Mutating a minibinder against a DUF2249 domain-containing protein

The target is a bacterial DUF2249 domain-containing protein: MNKEKFDVAGATVDFYRYNQDGYTIYEFDTSKSGPPEPMVNAMAGLQLLDKDSKLSMINHKAPGGLFPKVEQEFDYEINQLDDGRVQVLFSKKVGSANTTDFSANSCGG

The starting binder, and first parent, is: NEVELTWDEWEAVFGDLFDDFMNDLKRAKALGGVSSPISQKLFKEATREVLARFRKAVEEAKKAKKARLLNQ

Every structure and every change in binding described here comes from prediction, not measurement.

What happens with isoleucine in place of the binder's Met22, which rests against target Met43? The mutation is predicted to be neutral, and the parent stays. Isoleucine keeps that contact and also reaches target Lys69, so another hydrophobic side chain of similar size seems to serve equally well.

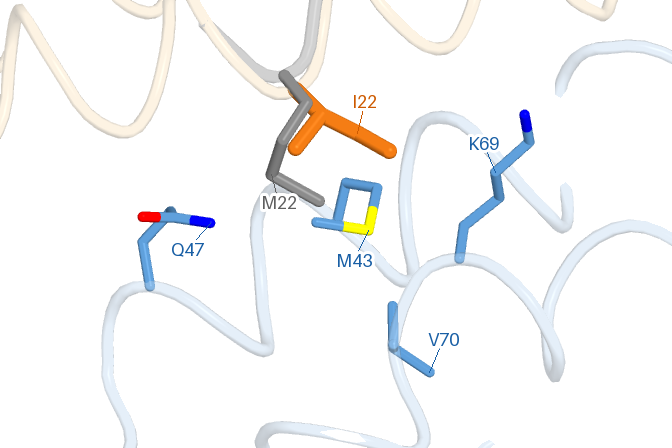
Isoleucine in place of Met22 near target Met43 and Lys69, with the old side chain gray, the new one orange and target residues blue. In every panel, a dashed line is a polar contact in that particular model; some don't hold up in repeat predictions, and the text doesn't count them.

The binder's Phe14 lies against target Pro36, Met39 and Val40, so what does valine in its place do? Predicted affinity falls sharply. The variant cannot be placed reliably on the target, plausibly because valine is too short to cover this hydrophobic patch.

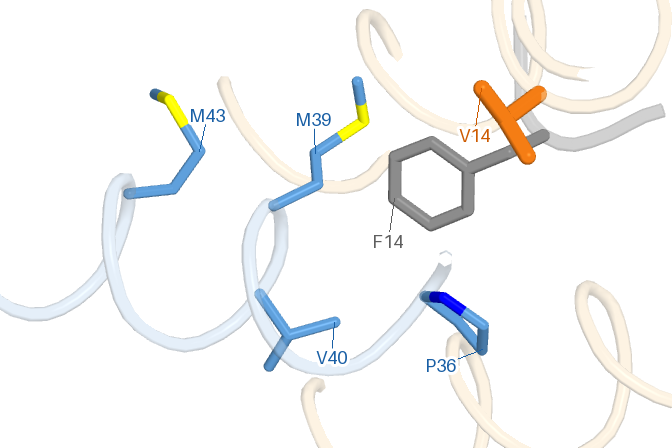
Valine in place of Phe14, with target Pro36, Met39 and Val40.

How about tryptophan in place of Phe14 on that patch, together with tyrosine in place of Leu25, which touches target Met43 and Gln47? Predicted affinity is about the same, and neither is kept. Tryptophan loses target Val40, tyrosine adds target Ala44, and the salt bridge from binder Lys26 to target Glu73 disappears. Gains and losses may cancel.

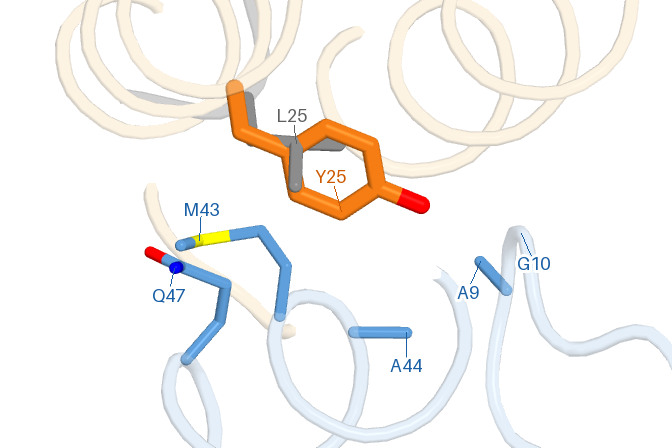
Tyrosine in place of Leu25, with target Met43, Ala44 and Gln47.

What follows from isoleucine in place of Leu25, beside target Met43 and Gln47, and glutamine in place of Lys26, the partner of target Glu73? The pair is predicted to be strongly deleterious, and no dependable complex emerges. Glutamine lacks the charge for a salt bridge, and isoleucine branches closer to the helix backbone; either could matter.

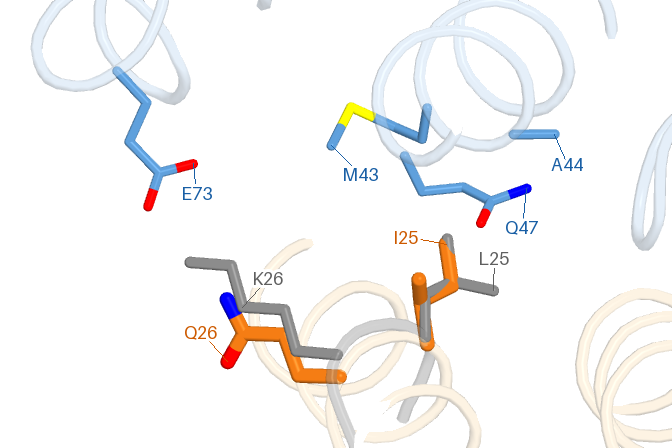
Isoleucine in place of Leu25 and glutamine in place of Lys26, with target Met43, Gln47 and Glu73.

Binder Trp7 touches target Pro35, His60 and Lys61, while binder Lys44 touches target Ala9. What comes of tyrosine in place of Trp7 and arginine in place of Lys44? Predicted affinity rises, and this variant becomes the parent. Tyrosine stays against Pro35 and Lys61, arginine adds a salt bridge to target Asp7, and binder Asp8 pairs with Lys61. The new charge pairs may help, though this trial cannot divide the credit.

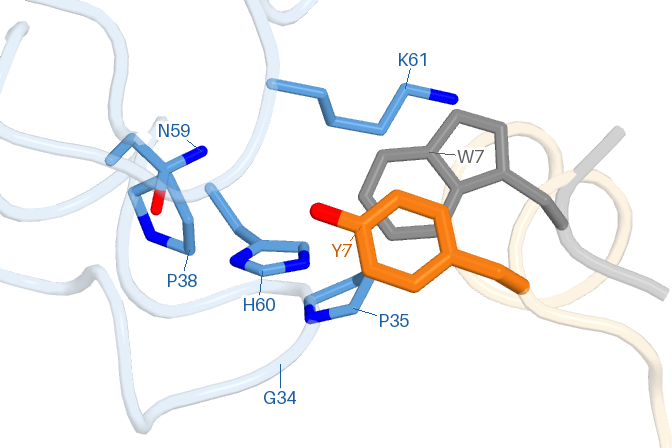
Tyrosine in place of Trp7, with target Pro35, His60 and Lys61.

What does leucine do in place of Phe54, whose ring meets target Pro35 and Pro36? Predicted affinity is far lower, and the binder's position becomes uncertain. Aromatic faces stack well on proline rings, an interaction that leucine probably replaces poorly.

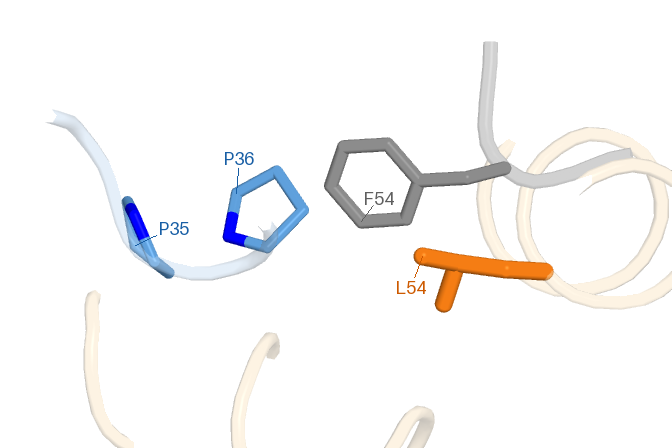
Leucine in place of Phe54, with target Pro35 and Pro36.

How does the parent respond to tryptophan in place of Tyr7, against target Pro35 and Lys61, plus methionine in place of Gln40, against target Ala9? The combination is predicted to be deleterious. Methionine keeps Ala9, but tryptophan holds only Lys61, so the lost proline contact is one possible cause.

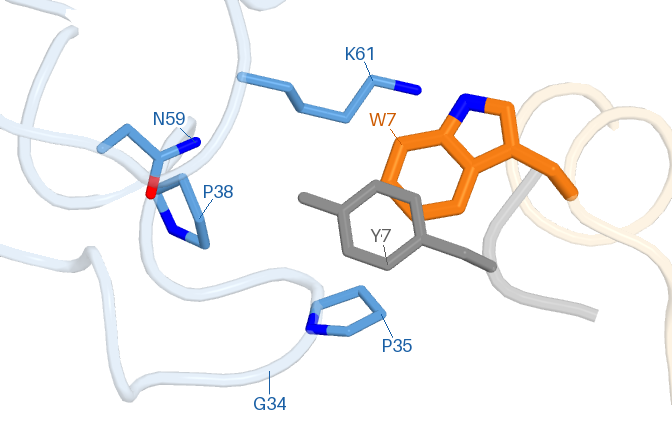
Tryptophan in place of Tyr7, with target Pro35 and Lys61.

Binder Met22 contacts target Met43, and binder Thr47 hydrogen-bonds to the backbone of target Gly10. What about glutamate in place of Met22 with histidine in place of Thr47? Predicted affinity falls steeply, leaving no trustworthy structure to inspect. A charge beside Met43 may be costly, and histidine may not fit where threonine approaches the backbone.

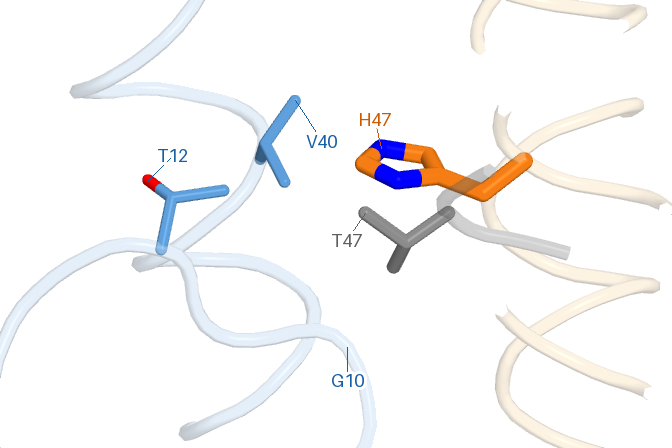
Histidine in place of Thr47, with target Gly10, Thr12 and Val40.

What does tryptophan in place of Phe14, over target Pro36, Met39 and Val40, do on its own? It is predicted to be strongly deleterious. Tryptophan touches the same residues, but binder Leu25 leaves target Gln47, binder Lys29 loses its hydrogen bond there, and binder Lys26 parts from target Glu73. The bigger ring may displace the helix. Tyr25 perhaps compensates in the earlier, neutral trial, although the parents also differ.

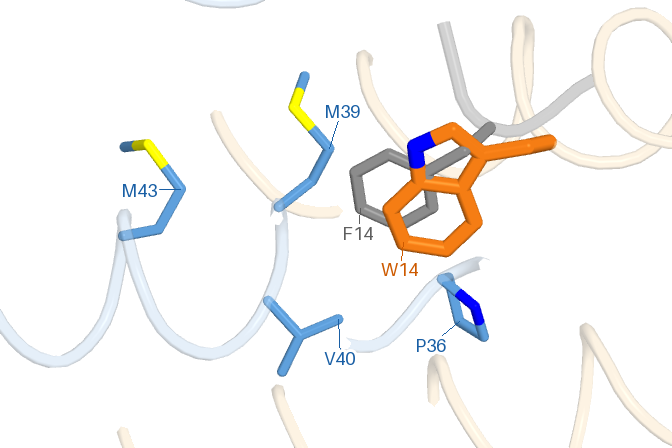
Tryptophan in place of Phe14, with target Pro36, Met39 and Val40.

What is the effect of proline in place of Glu11, which touches target Met39, and tyrosine in place of Phe54, on target Pro35 and Pro36? Predicted affinity is much lower. Tyrosine keeps both prolines, but the new Pro11 makes no lasting contact, and binder Asp8 loses its salt bridge to target Lys61. Proline may distort the first helix, though a cost from tyrosine's hydroxyl cannot be excluded.

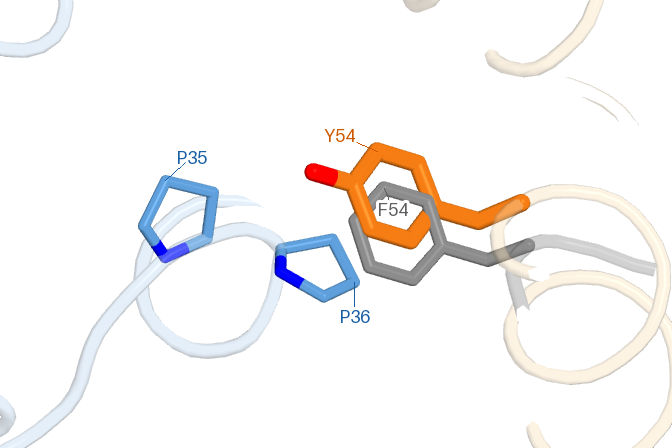
Tyrosine in place of Phe54, with target Pro35 and Pro36.

And leucine in place of Tyr7, which meets target Pro35 and Lys61, with asparagine in place of Phe54, which meets target Pro35 and Pro36? Predicted affinity falls a long way, and the binding arrangement is unresolved. Both mutations take an aromatic ring away from the target's proline loop, which is the likely problem.

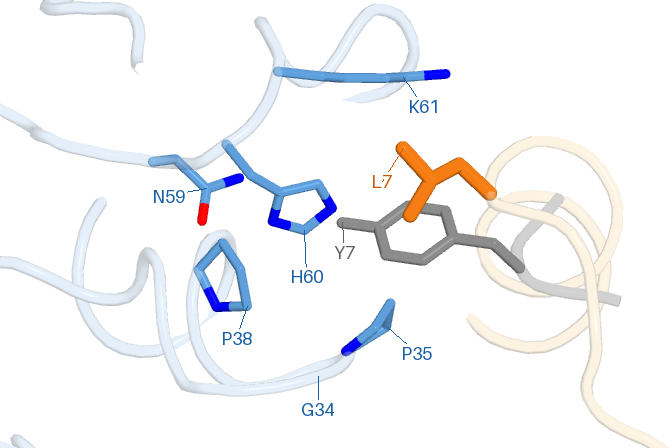
Leucine in place of Tyr7, with target Pro35, His60 and Lys61.

The binder's Phe18 touches target Met39, Met43, Leu66 and Lys69. What happens with alanine in its place? The mutation is predicted to be beneficial and joins the parent. Alanine touches only Met43 and Lys69, so the contacts do not explain the gain. Perhaps the ring crowds this spot, and a small residue that favors helices fits more easily.

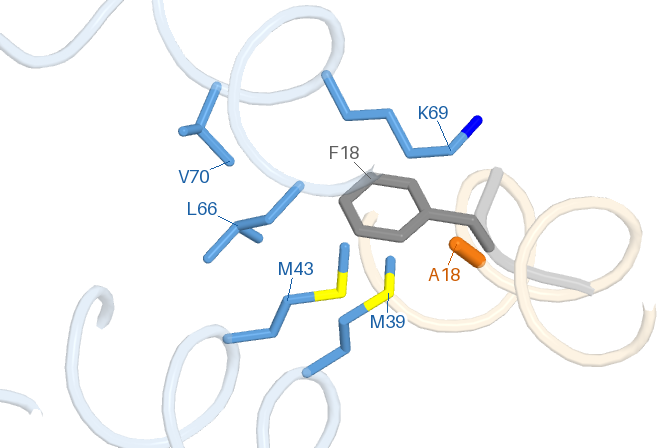
Alanine in place of Phe18, with target Met39, Met43, Leu66 and Lys69.

In this parent, Tyr7 lies against target Pro35, His60 and Lys61. What does tryptophan in place of Tyr7 do as the only mutation? Predicted affinity is lower. Tryptophan keeps Pro35 and Lys61 and trades His60 for target Gly34. This trial isolates a preference for tyrosine, whose smaller ring may sit better between these loops.

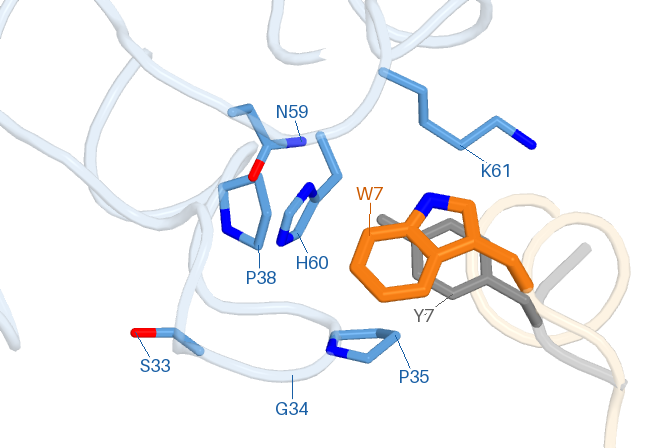
Tryptophan in place of Tyr7, with target Gly34, Pro35, His60 and Lys61.

What about phenylalanine in place of Leu51, a neighbor of target Pro36? The change is predicted to be neutral and is not kept. The ring retains Pro36 and also reaches target Thr12, Glu37 and Val40, so touching more of the target need not raise predicted affinity.

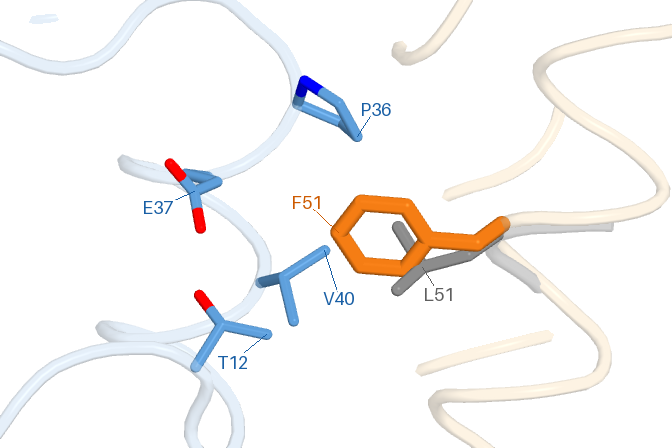
Phenylalanine in place of Leu51, with target Thr12, Pro36, Glu37 and Val40.

Binder Phe21 covers target Val40 and Met43, while binder Lys29 hydrogen-bonds to the backbone of target Gln47, near target Lys92. How do aspartate in place of Phe21 and arginine in place of Lys29 fare? They are predicted to be highly deleterious, with no reliable placement of the binder. Arginine preserves the charge, so the likelier cause is a carboxylate on a hydrophobic surface.

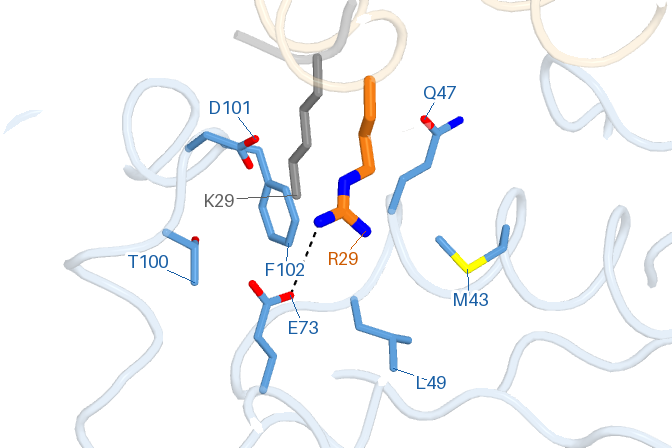
Arginine in place of Lys29, with target Gln47, Leu49 and Glu73.

What results from asparagine in place of Glu11, now beside target Pro35, and aspartate in place of Ala18, beside target Met43 and Lys69? Predicted affinity hardly moves, and the parent stands. Both positions keep their contacts, and Asp18 forms a salt bridge with Lys69 while binder Asp8 loses its own with target Lys61. One may offset the other.

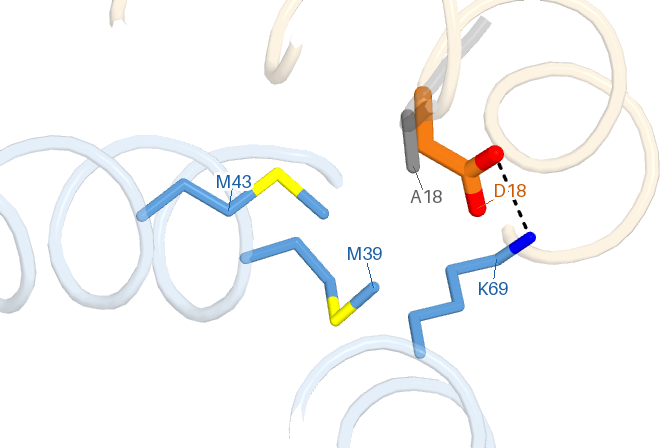
Aspartate in place of Ala18, with target Met39, Met43 and Lys69.

How about aspartate in place of Glu11, at target Pro35, with leucine in place of Phe14, at target Pro36, Met39 and Val40? Predicted affinity falls greatly, and the modelled complex is too uncertain to read. Leucine, like valine, may underfill the patch, although aspartate could also weaken the helix.

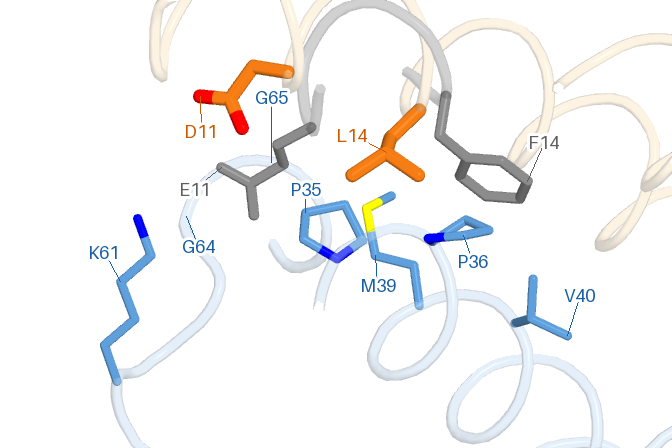
Aspartate in place of Glu11 and leucine in place of Phe14, laid onto the parent's pose near target Pro35, Pro36, Met39 and Val40.

What happens with arginine in place of Trp10, which leans on target Pro35, and leucine in place of Ala57, which has no consistent target contact? Predicted affinity is higher, and both pass into the parent. Arginine still meets Pro35, and leucine stays off the interface. Binder Glu11 gains a salt bridge to target Lys61, and binder Tyr7 reaches target Gly34. The benefit may be indirect, and neither mutation can claim it alone.

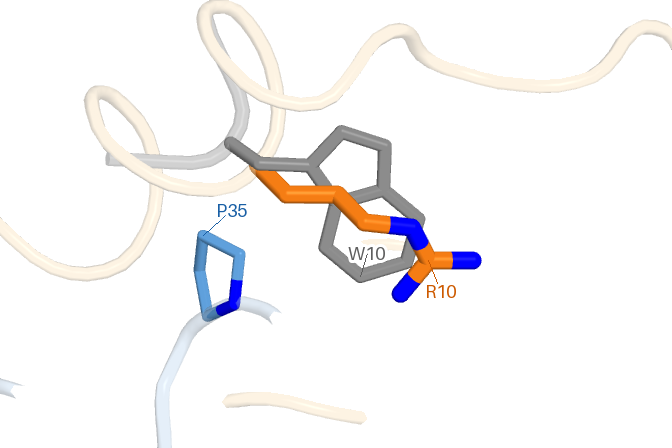
Arginine in place of Trp10, with target Pro35.

What comes of glutamine in place of Leu25, against target Met43 and Gln47, and leucine in place of Phe54, against target Pro35 and Pro36? Predicted affinity falls, so the parent is retained. Glutamine keeps both neighbors, but leucine loses Pro35. That fits a preference for a ring at position 54, though glutamine's polarity may contribute.

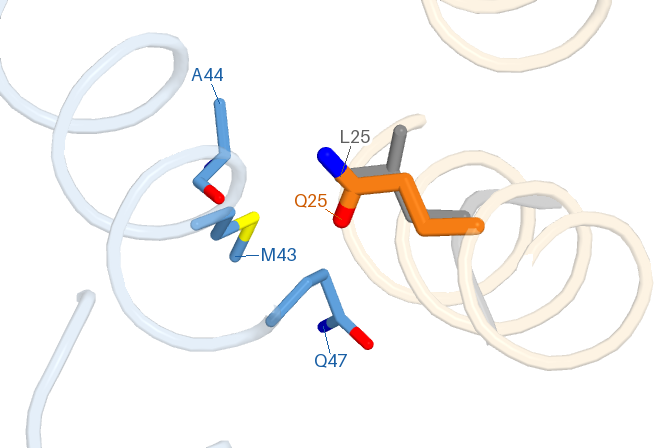
Glutamine in place of Leu25, with target Met43, Ala44 and Gln47.

The best design overall carries Tyr7, Arg10, Ala18, Arg44 and Leu57, and its predicted affinity is far higher than that of the start. Its sequence is: NEVELTYDEREAVFGDLADDFMNDLKRAKALGGVSSPISQKLFREATREVLARFRKLVEEAKKAKKARLLNQ

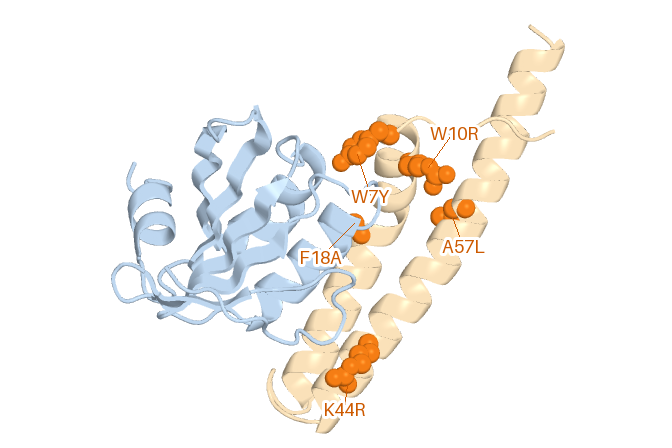
The final complex, with the target pale blue, the binder pale orange and side chains that differ from the start as orange spheres.

Against this target, the predictions favor aromatic rings of the proper size over the prolines and the adjoining hydrophobic helix. Binder position 7 prefers tyrosine to tryptophan beside target Pro35 and Lys61. Phenylalanine suits position 54, on target Pro35 and Pro36, and position 14, on target Pro36, Met39 and Val40. Hydrophobic residues at binder positions 21, 22 and 25 cover target Met43, while position 18 does better with a small side chain than with phenylalanine.

Around this core, the favored design pairs binder Asp8 and Glu11 with target Lys61, binder Asp19 with target Lys69, binder Lys26 with target Glu73, and binder Arg44 with target Asp7. Its Lys29 and Thr47 hydrogen-bond to the target backbone. The predictions argue against shrinking Phe14 or Phe54, or enlarging Phe14 alone. Less firmly, because these mutations come in pairs, they also argue against negative charge at positions 21 and 22, proline in the first helix, and giving up the polar contacts of Lys26 or Thr47.